Biochemist: What surface does this nanobody cover on its target, a putative nucleic acid-binding PIN domain protein from Candidatus Kentron?

The target: MDIVIDASAILTVIVDEPERNRVIEITTGHSLVGPGSLPWEIGNAFSSMLKRHRLSLKDAQQGLSIFQSVPIRYLAVDLENAVSIAHANNLYAYDAYFLDCASRHAVPLLTLDRPLRRATERIGVHVLEI

The starting nanobody: QVQLAESGGGLVQAGGSLRLSCAASGRTGRIFAMGWFRQAPGKERDFVAGIGSIGGRTYYADSVKGRFTITRDNYKNTLYLQMDSLKPEDTAVYYCKGEYFGSSLLIPIDVWGQGTLVTVSS

Folding the sequences together gives this model.
Amino acid sequence: MDIVIDASAILTVIVDEPERNRVIEITTGHSLVGPGSLPWEIGNAFSSMLKRHRLSLKDAQQGLSIFQSVPIRYLAVDLENAVSIAHANNLYAYDAYFLDCASRHAVPLLTLDRPLRRATERIGVHVLEI
Amino acid sequence: QVQLAESGGGLVQAGGSLRLSCAASGRTGRIFAMGWFRQAPGKERDFVAGIGSIGGRTYYADSVKGRFTITRDNYKNTLYLQMDSLKPEDTAVYYCKGEYFGSSLLIPIDVWGQGTLVTVSS
């Protein structure tokens, strides 16, 4: 089935964080989907780490290569609805794109972000547990 | 979000050793770097050591290089600072710092612990 994966969850796979194995387990045998903003968040995360000198350019390029190897299908988001969700749930729009994406397409959301998980439950979208 | 709690400070004689711990809780999967800073009385907070998530790259201030070792246990979400060959000038309040992505991966956030006092006597 389709699963909306948020940026924090995919990042754990890319950078080999402790939750990596659990994310792989949950996603195995499923199709990953997300809003078109997801690659921009990944790019910004690596740029931020480079600006803070937390990794080499070579390591960042390797991480981006891993991300690009993950097959993700990008789904449409309704910007007006996403902003409404963000306002109602005290989120920024970039988080709400994942909620709109999951709600609009009737697919569960996978996230490591507890505030995002709580907002997902409040709007009646199924959230996968880690 | 992320909360940090330091422990392991205390009084030690010059030449001795001490190990600091920093327990992280909350959104620890979003942390991309952690580190130790210290502040002696009347001075600015100075960098001591840091560690990044990717590759485990470590960084040390020149004044502690070869004497201090930073490590991170990702499964326990705990940062350590092993301090050997301690000198009176190492006396300071030691702060744990975490760097993590808050809402979305667009906003890097710094978070600090409350500090733990290390006193090195002659």
């Amino acid at each position: 089935m389709d699963i909306v994966i948020d940026a924090s969850a995919i990042l754990t796979v890319i950078v080999d964080e402790p939750e990596r194995n659990r994310v792989i387990e949950i996603t195995t045998g499923h199709s990953l989907v997300g809003p078109g903003s997801l690659p921009w968040e990944i790019g910004n995360a690596f740029s931020s780490m480079l600006k803070r000198h937390r990794l080499s350019l070579k390591d960042a390029q390797q991480g981006l290569s891993i991300f690009q190897s993950v097959p993700i299908r990008y789904l449409a988001v309704d910007l007006e609805n996403a902003v409404s969700i963000a306002h109602a749930n005290n989120l920024y729009a970039y988080d709400a794109y994942f909620l709109d994406c999951a709600s609009r397409h009737a697919v569960p959301l996978l996230t490591l972000d507890r505030p995002l998980r709580r907002a997902t439950e409040r709007i009646g979208v199924h959230v996968l547990e880690i | 979000q992320v909360q940090l709690a330091e422990s392991g400070g205390g009084l030690v004689q010059a030449g001795g050793s001490l190990r600091l711990s920093c327990a992280a809780s909350g959104r620890t999967g979003r942390i991309f770097a952690m580190g130790w800073f210290r502040q002696a009385p009347g001075k600015e907070r100075d960098f001591v050591a840091g560690i990044g998530s990717i590759g485990g790259r470590t960084y040390y201030a020149d004044s502690v290089k070869g004497r201090f070792t930073i490590t991170r246990d990702n499964y326990k979400n705990t940062l350590y600072l092993q301090m050997d060959s301690l000198k009176p000038e190492d006396t300071a309040v030691y702060y744990c710092k975490g760097e993590y992505f808050g809402s979305s991966l667009l906003i890097p956030i710094d978070v600090w612990g409350q500090g733990t006092l290390v006193t090195v006597s002659s």

Structural biologist: Several helices and their adjoining loops, mixing hydrophobic and charged side chains. Every structure and outcome here is computed, not measured. Numbering runs sequentially along each chain, without an antibody scheme.

Biochemist: In what direction, if any, would F to E at position 101 move binding?

Structural biologist: Sharply downward, in the prediction. F101, in CDR3, rests against the target's L11, A45, S48 and M49, while the mutant cannot be placed reliably. That largely nonpolar patch probably resists burying a charge.

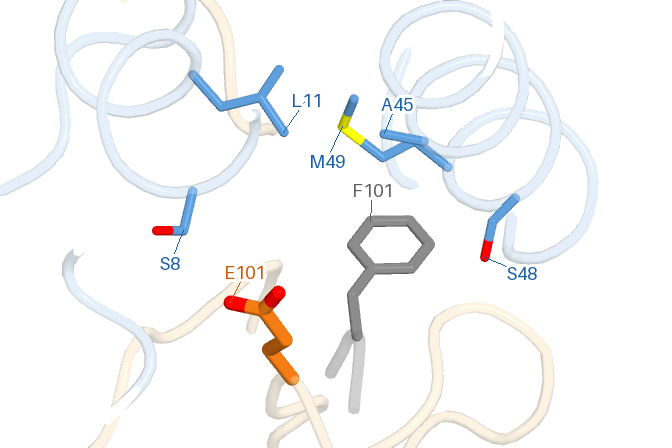
F to E at position 101, with the old side chain gray, the new orange, and target L11, A45, S48 and M49 blue. Only one of the repeated predictions is pictured each time, with dashes for its possible hydrogen bonds; the description keeps to bonds found in a majority of the models.

Biochemist: Up, down or flat after R to F at position 57?

Structural biologist: Predicted binding is up, making this the baseline. The CDR2 arginine only grazes target S56, whereas the ring lies against target L55, plausibly a better hydrophobic match.

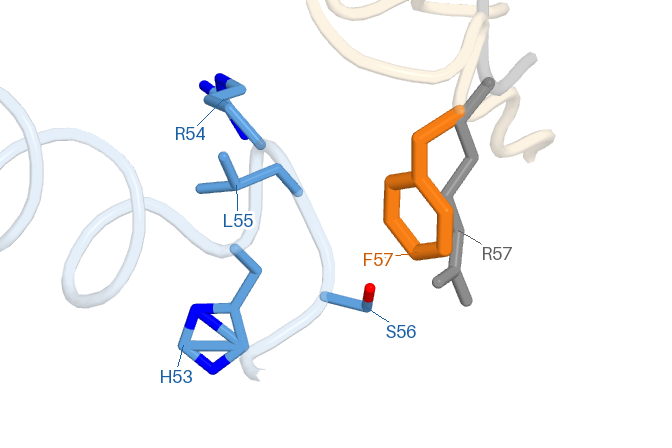
R to F at position 57, beside target R54, L55 and S56.

Biochemist: Would you expect F to I at position 101 to loosen the hold?

Structural biologist: Yes, the modelled hold loosens greatly. The ring meets target A45, S48 and M49, but isoleucine yields no dependable arrangement. Hydrophobicity alone seems insufficient without the right shape.

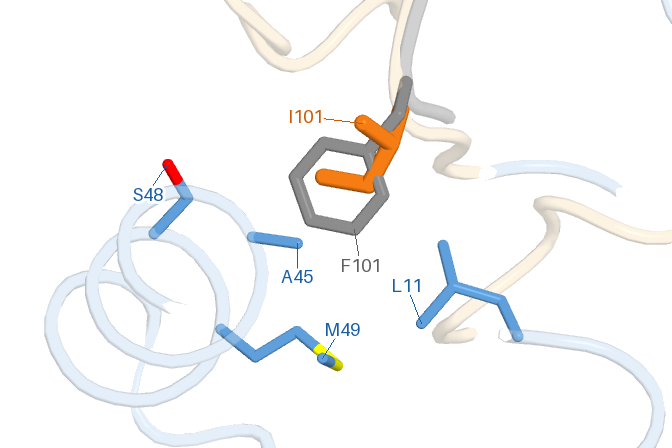
F to I at position 101, beside target A45, S48 and M49.

Biochemist: Which way does R to K at position 30 move binding?

Structural biologist: It is predicted to stay about level, so arginine remains. In CDR1, lysine loses contact with target S8 but keeps the salt bridge to D113, as suits another positive side chain.

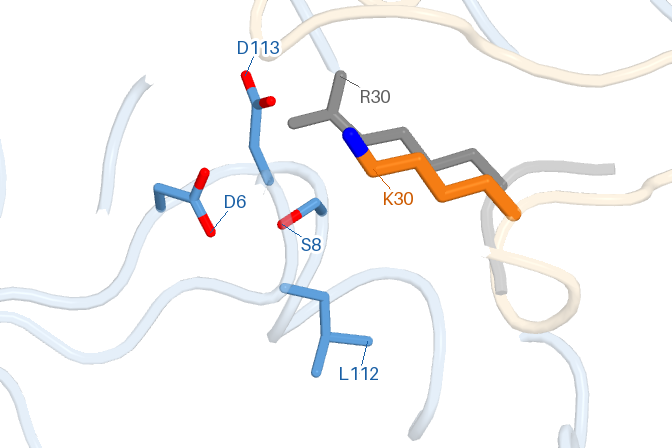
R to K at position 30, beside target S8 and D113.

Biochemist: Up, down or flat for P to V at position 108?

Structural biologist: Up, by prediction, and valine joins the baseline. This CDR3 position keeps target R52 and loses S48, while binder F101 gains target L11 and binder L105 gains target A7 and S8. Removing proline's backbone constraint may let the loop settle better.

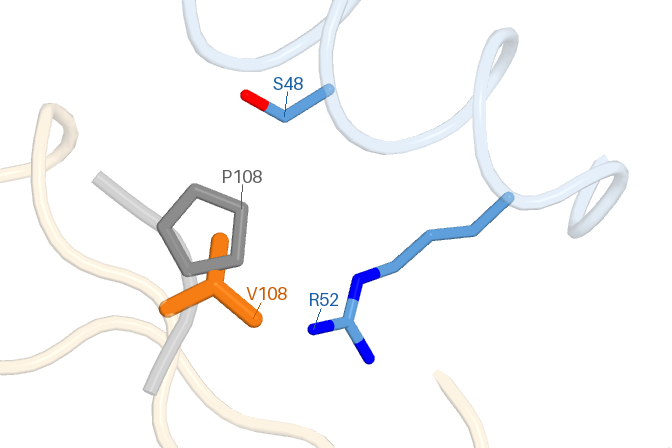
P to V at position 108, beside target S48 and R52.

Biochemist: Would F to Y at position 101 loosen the hold?

Structural biologist: Yes, severely, as computed. Phenylalanine sits against target L11, A45 and M49, and the mutant has no trustworthy placement. Perhaps the added hydroxyl finds neither room nor a hydrogen-bond partner.

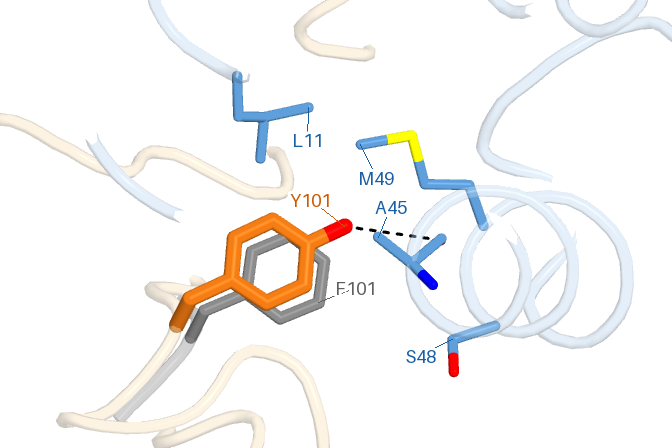
F to Y at position 101, beside target L11, A45 and M49.

Biochemist: Where does binding go with L to I at both positions 105 and 106?

Structural biologist: Far downward, the prediction says. In CDR3, position 105 trades target L11 for contacts with E41 and I42, losing its backbone hydrogen bond to E41. Position 106 loses target E41 and N44, keeping only Y94. Branching nearer the backbone probably fits poorly against these helices.

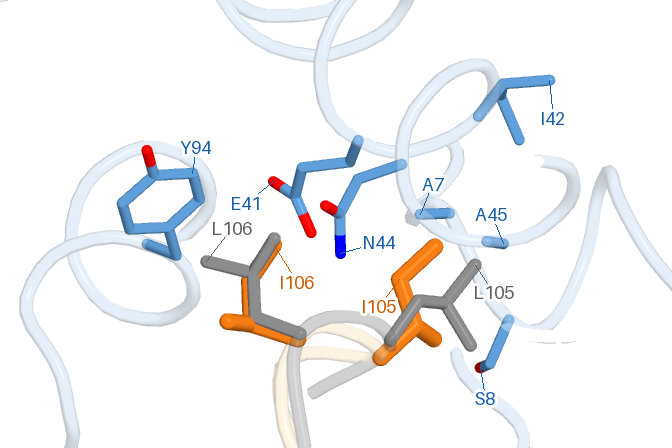
L to I at positions 105 and 106, beside target E41, I42, N44 and Y94.

Biochemist: Up, down or flat with R to Q at position 30 and F to Q at position 32?

Structural biologist: Predicted binding is down a long way. Position 30 exchanges its salt bridge to target D113 and hydrogen bond to S8 for contacts with L11 and T12. Position 32, also in CDR1, still meets target M49 and R54 and now hydrogen-bonds to R52. That may poorly replace a broad ring against all three, but the substitutions aren't separated.

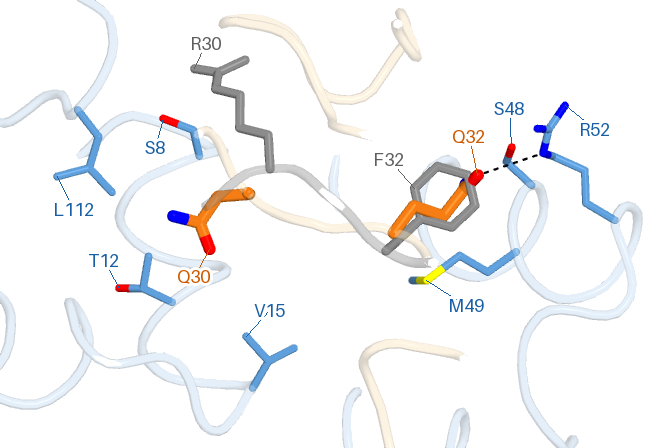
R to Q at position 30 and F to Q at position 32, beside target S8, T12, M49 and R52.

Biochemist: Would G to F at position 29, with Y to W at position 59, loosen the hold?

Structural biologist: No, the predicted hold tightens, and both enter the baseline. The CDR1 glycine hardly reaches target E17 and E19, while phenylalanine covers E19 and L112. In CDR2, tryptophan stays against target R54 without tyrosine's hydrogen bond. Extra buried surface may explain the gain, though neither substitution can claim it alone.

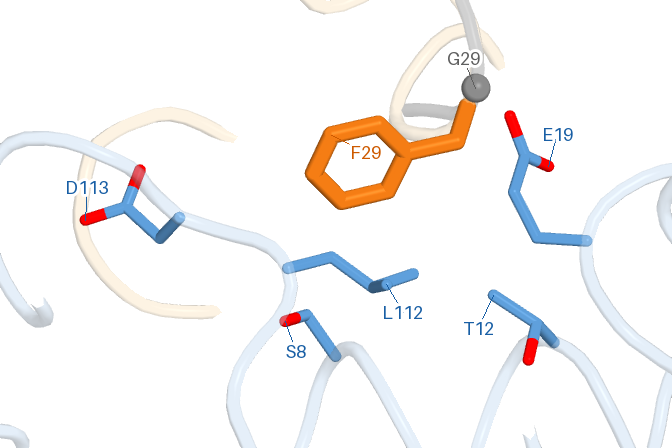
G to F at position 29, beside target E19 and L112.

Biochemist: In what direction does F to Y at position 29 take binding?

Structural biologist: It stays roughly put in the prediction, so phenylalanine remains. Tyrosine keeps target L112, hydrogen-bonds to its backbone and swaps E19 for S8, which binder L105 loses. The gains and losses may cancel.

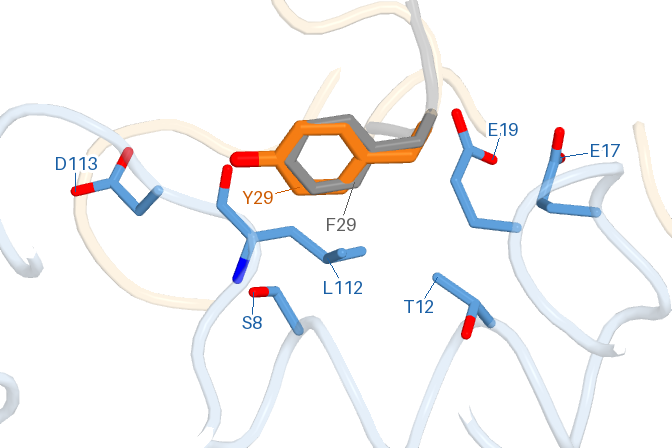
F to Y at position 29, beside target S8, E19 and L112.

Biochemist: Up, down or flat after L to M at position 105 and V to M at position 108?

Structural biologist: Down, as modelled. Position 105 gains a backbone hydrogen bond to target N44 but stops leaning on E41 and A45. Position 108 adds target S48 alongside R52, and binder F101 shifts from target L11 to S48. The flexible methionines may seat CDR3 less snugly.

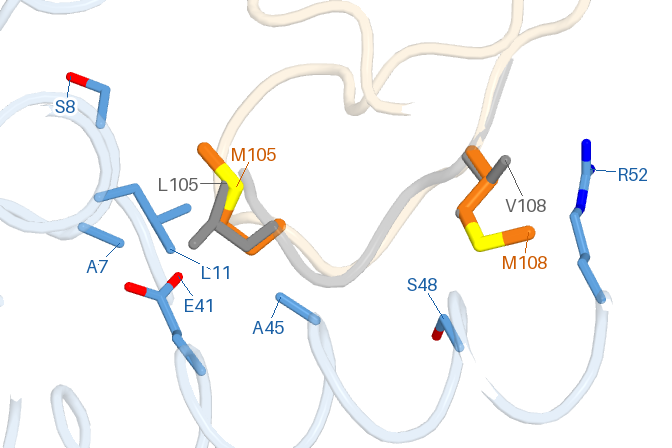
L to M at position 105 and V to M at position 108, beside target L11, A45, S48 and R52.

Biochemist: Would S to M at position 103, with L to D at position 106, weaken the grip?

Structural biologist: Yes, the expected grip is far weaker. In CDR3, serine skims target Y92 and D95, while methionine reaches P115. Leucine lies against target N44 and Y94, but aspartate merely brushes N44. Losing that hydrophobic cover is a plausible cause, though methionine may contribute.

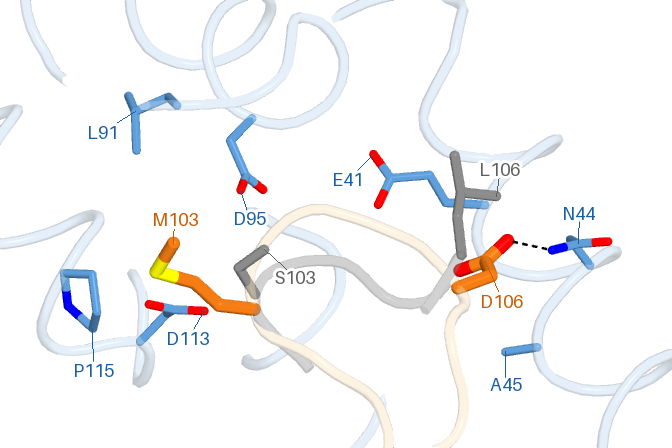
S to M at position 103 and L to D at position 106, beside target N44, D95 and P115.

Biochemist: Which way with R to K at position 27 and L to R at position 105?

Structural biologist: Steeply downward, by prediction. In CDR1, position 27 loses its salt bridge to target D113 and sits by the similarly charged R114. Position 105 leaves target A7, S8, L11, E41 and A45 for Y92 and Y94. Both repulsion and the vacated leucine site could hurt.

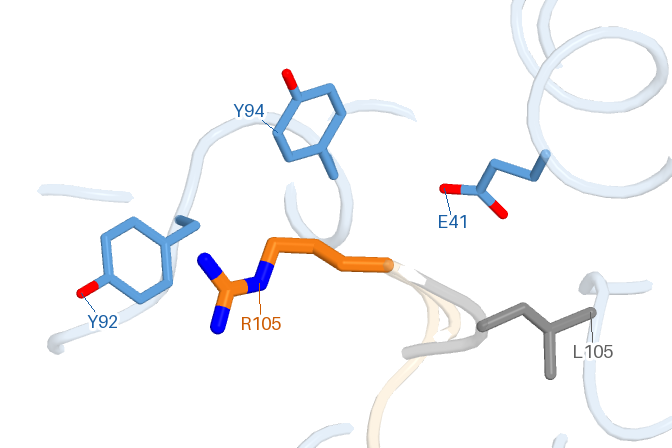
L to R at position 105, with the old binder laid onto the new pose, beside target E41, Y92 and Y94.

Biochemist: Up, down or flat for F to R at position 32 plus L to D at position 106?

Structural biologist: Far down in the prediction, with no reliable complex to inspect. Phenylalanine contacts target M49, R52 and R54, and leucine contacts target N44 and Y94. Presumably arginine is unwelcome beside two target arginines, and aspartate replaces leucine poorly.

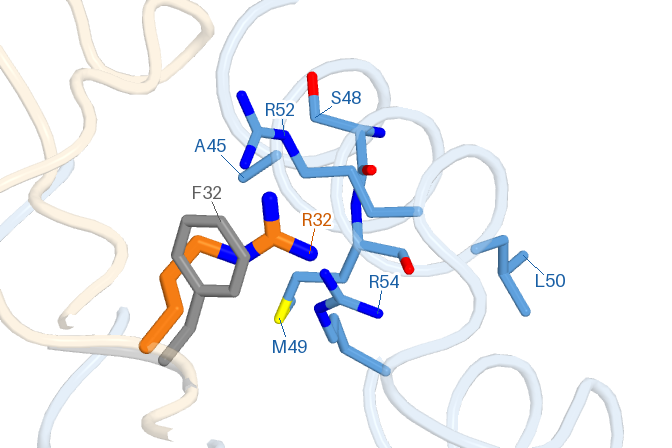
F to R at position 32, with the mutant laid onto the earlier design's pose, beside target M49, R52 and R54.

Biochemist: Would R to S at position 30, with I to F at position 107, loosen the hold?

Structural biologist: No, the computed hold tightens, and both are kept. Serine makes no lasting contact, giving up arginine's bonds to target S8 and D113. In CDR3, phenylalanine meets target Y92, as isoleucine does. Two rings may pair better, but the contacts don't clearly explain the gain.

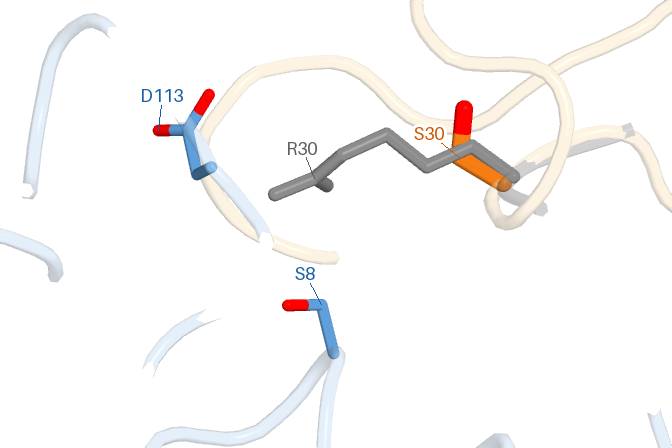
R to S at position 30, beside target S8 and D113.

Biochemist: Which design comes out best overall?

Structural biologist: That mutant, carrying F29, S30, F57, W59, F107 and V108. It has a confidently modelled interface and is predicted to bind far better than the start.

Its sequence: QVQLAESGGGLVQAGGSLRLSCAASGRTFSIFAMGWFRQAPGKERDFVAGIGSIGGFTWYADSVKGRFTITRDNYKNTLYLQMDSLKPEDTAVYYCKGEYFGSSLLFVIDVWGQGTLVTVSS

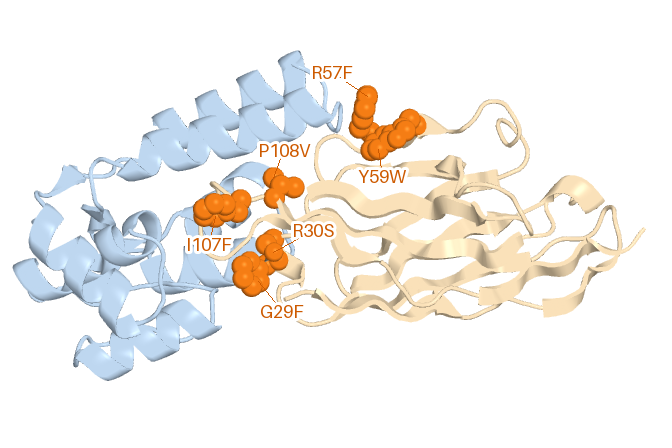
The whole final complex, with the target pale blue, the binder pale orange and side chains that differ from the start as orange spheres.

Biochemist: So what does this target want from a binder?

Structural biologist: The predictions favor a precisely shaped, hydrophobic CDR3: phenylalanine at 101 against target L11, A45 and M49, leucine at 105 against target A7, L11 and A45, and leucine at 106 against target Y94. The evidence for those leucines comes only from paired substitutions.

Around that core, they favor valine over proline at 108 and phenylalanine at 57 against target L55. Rings at 29, 59 and 107 feature in favorable pairs, and position 30 can do without its charge. The best design also retains F32 against target M49, R52 and R54, with binder E99 and D110 offsetting those arginines and binder R27 pairing with target D113.

The predictions argue against replacing F101, even with tyrosine, and, less directly, against isoleucine or charged side chains at 105 and 106 and polar replacements for F32.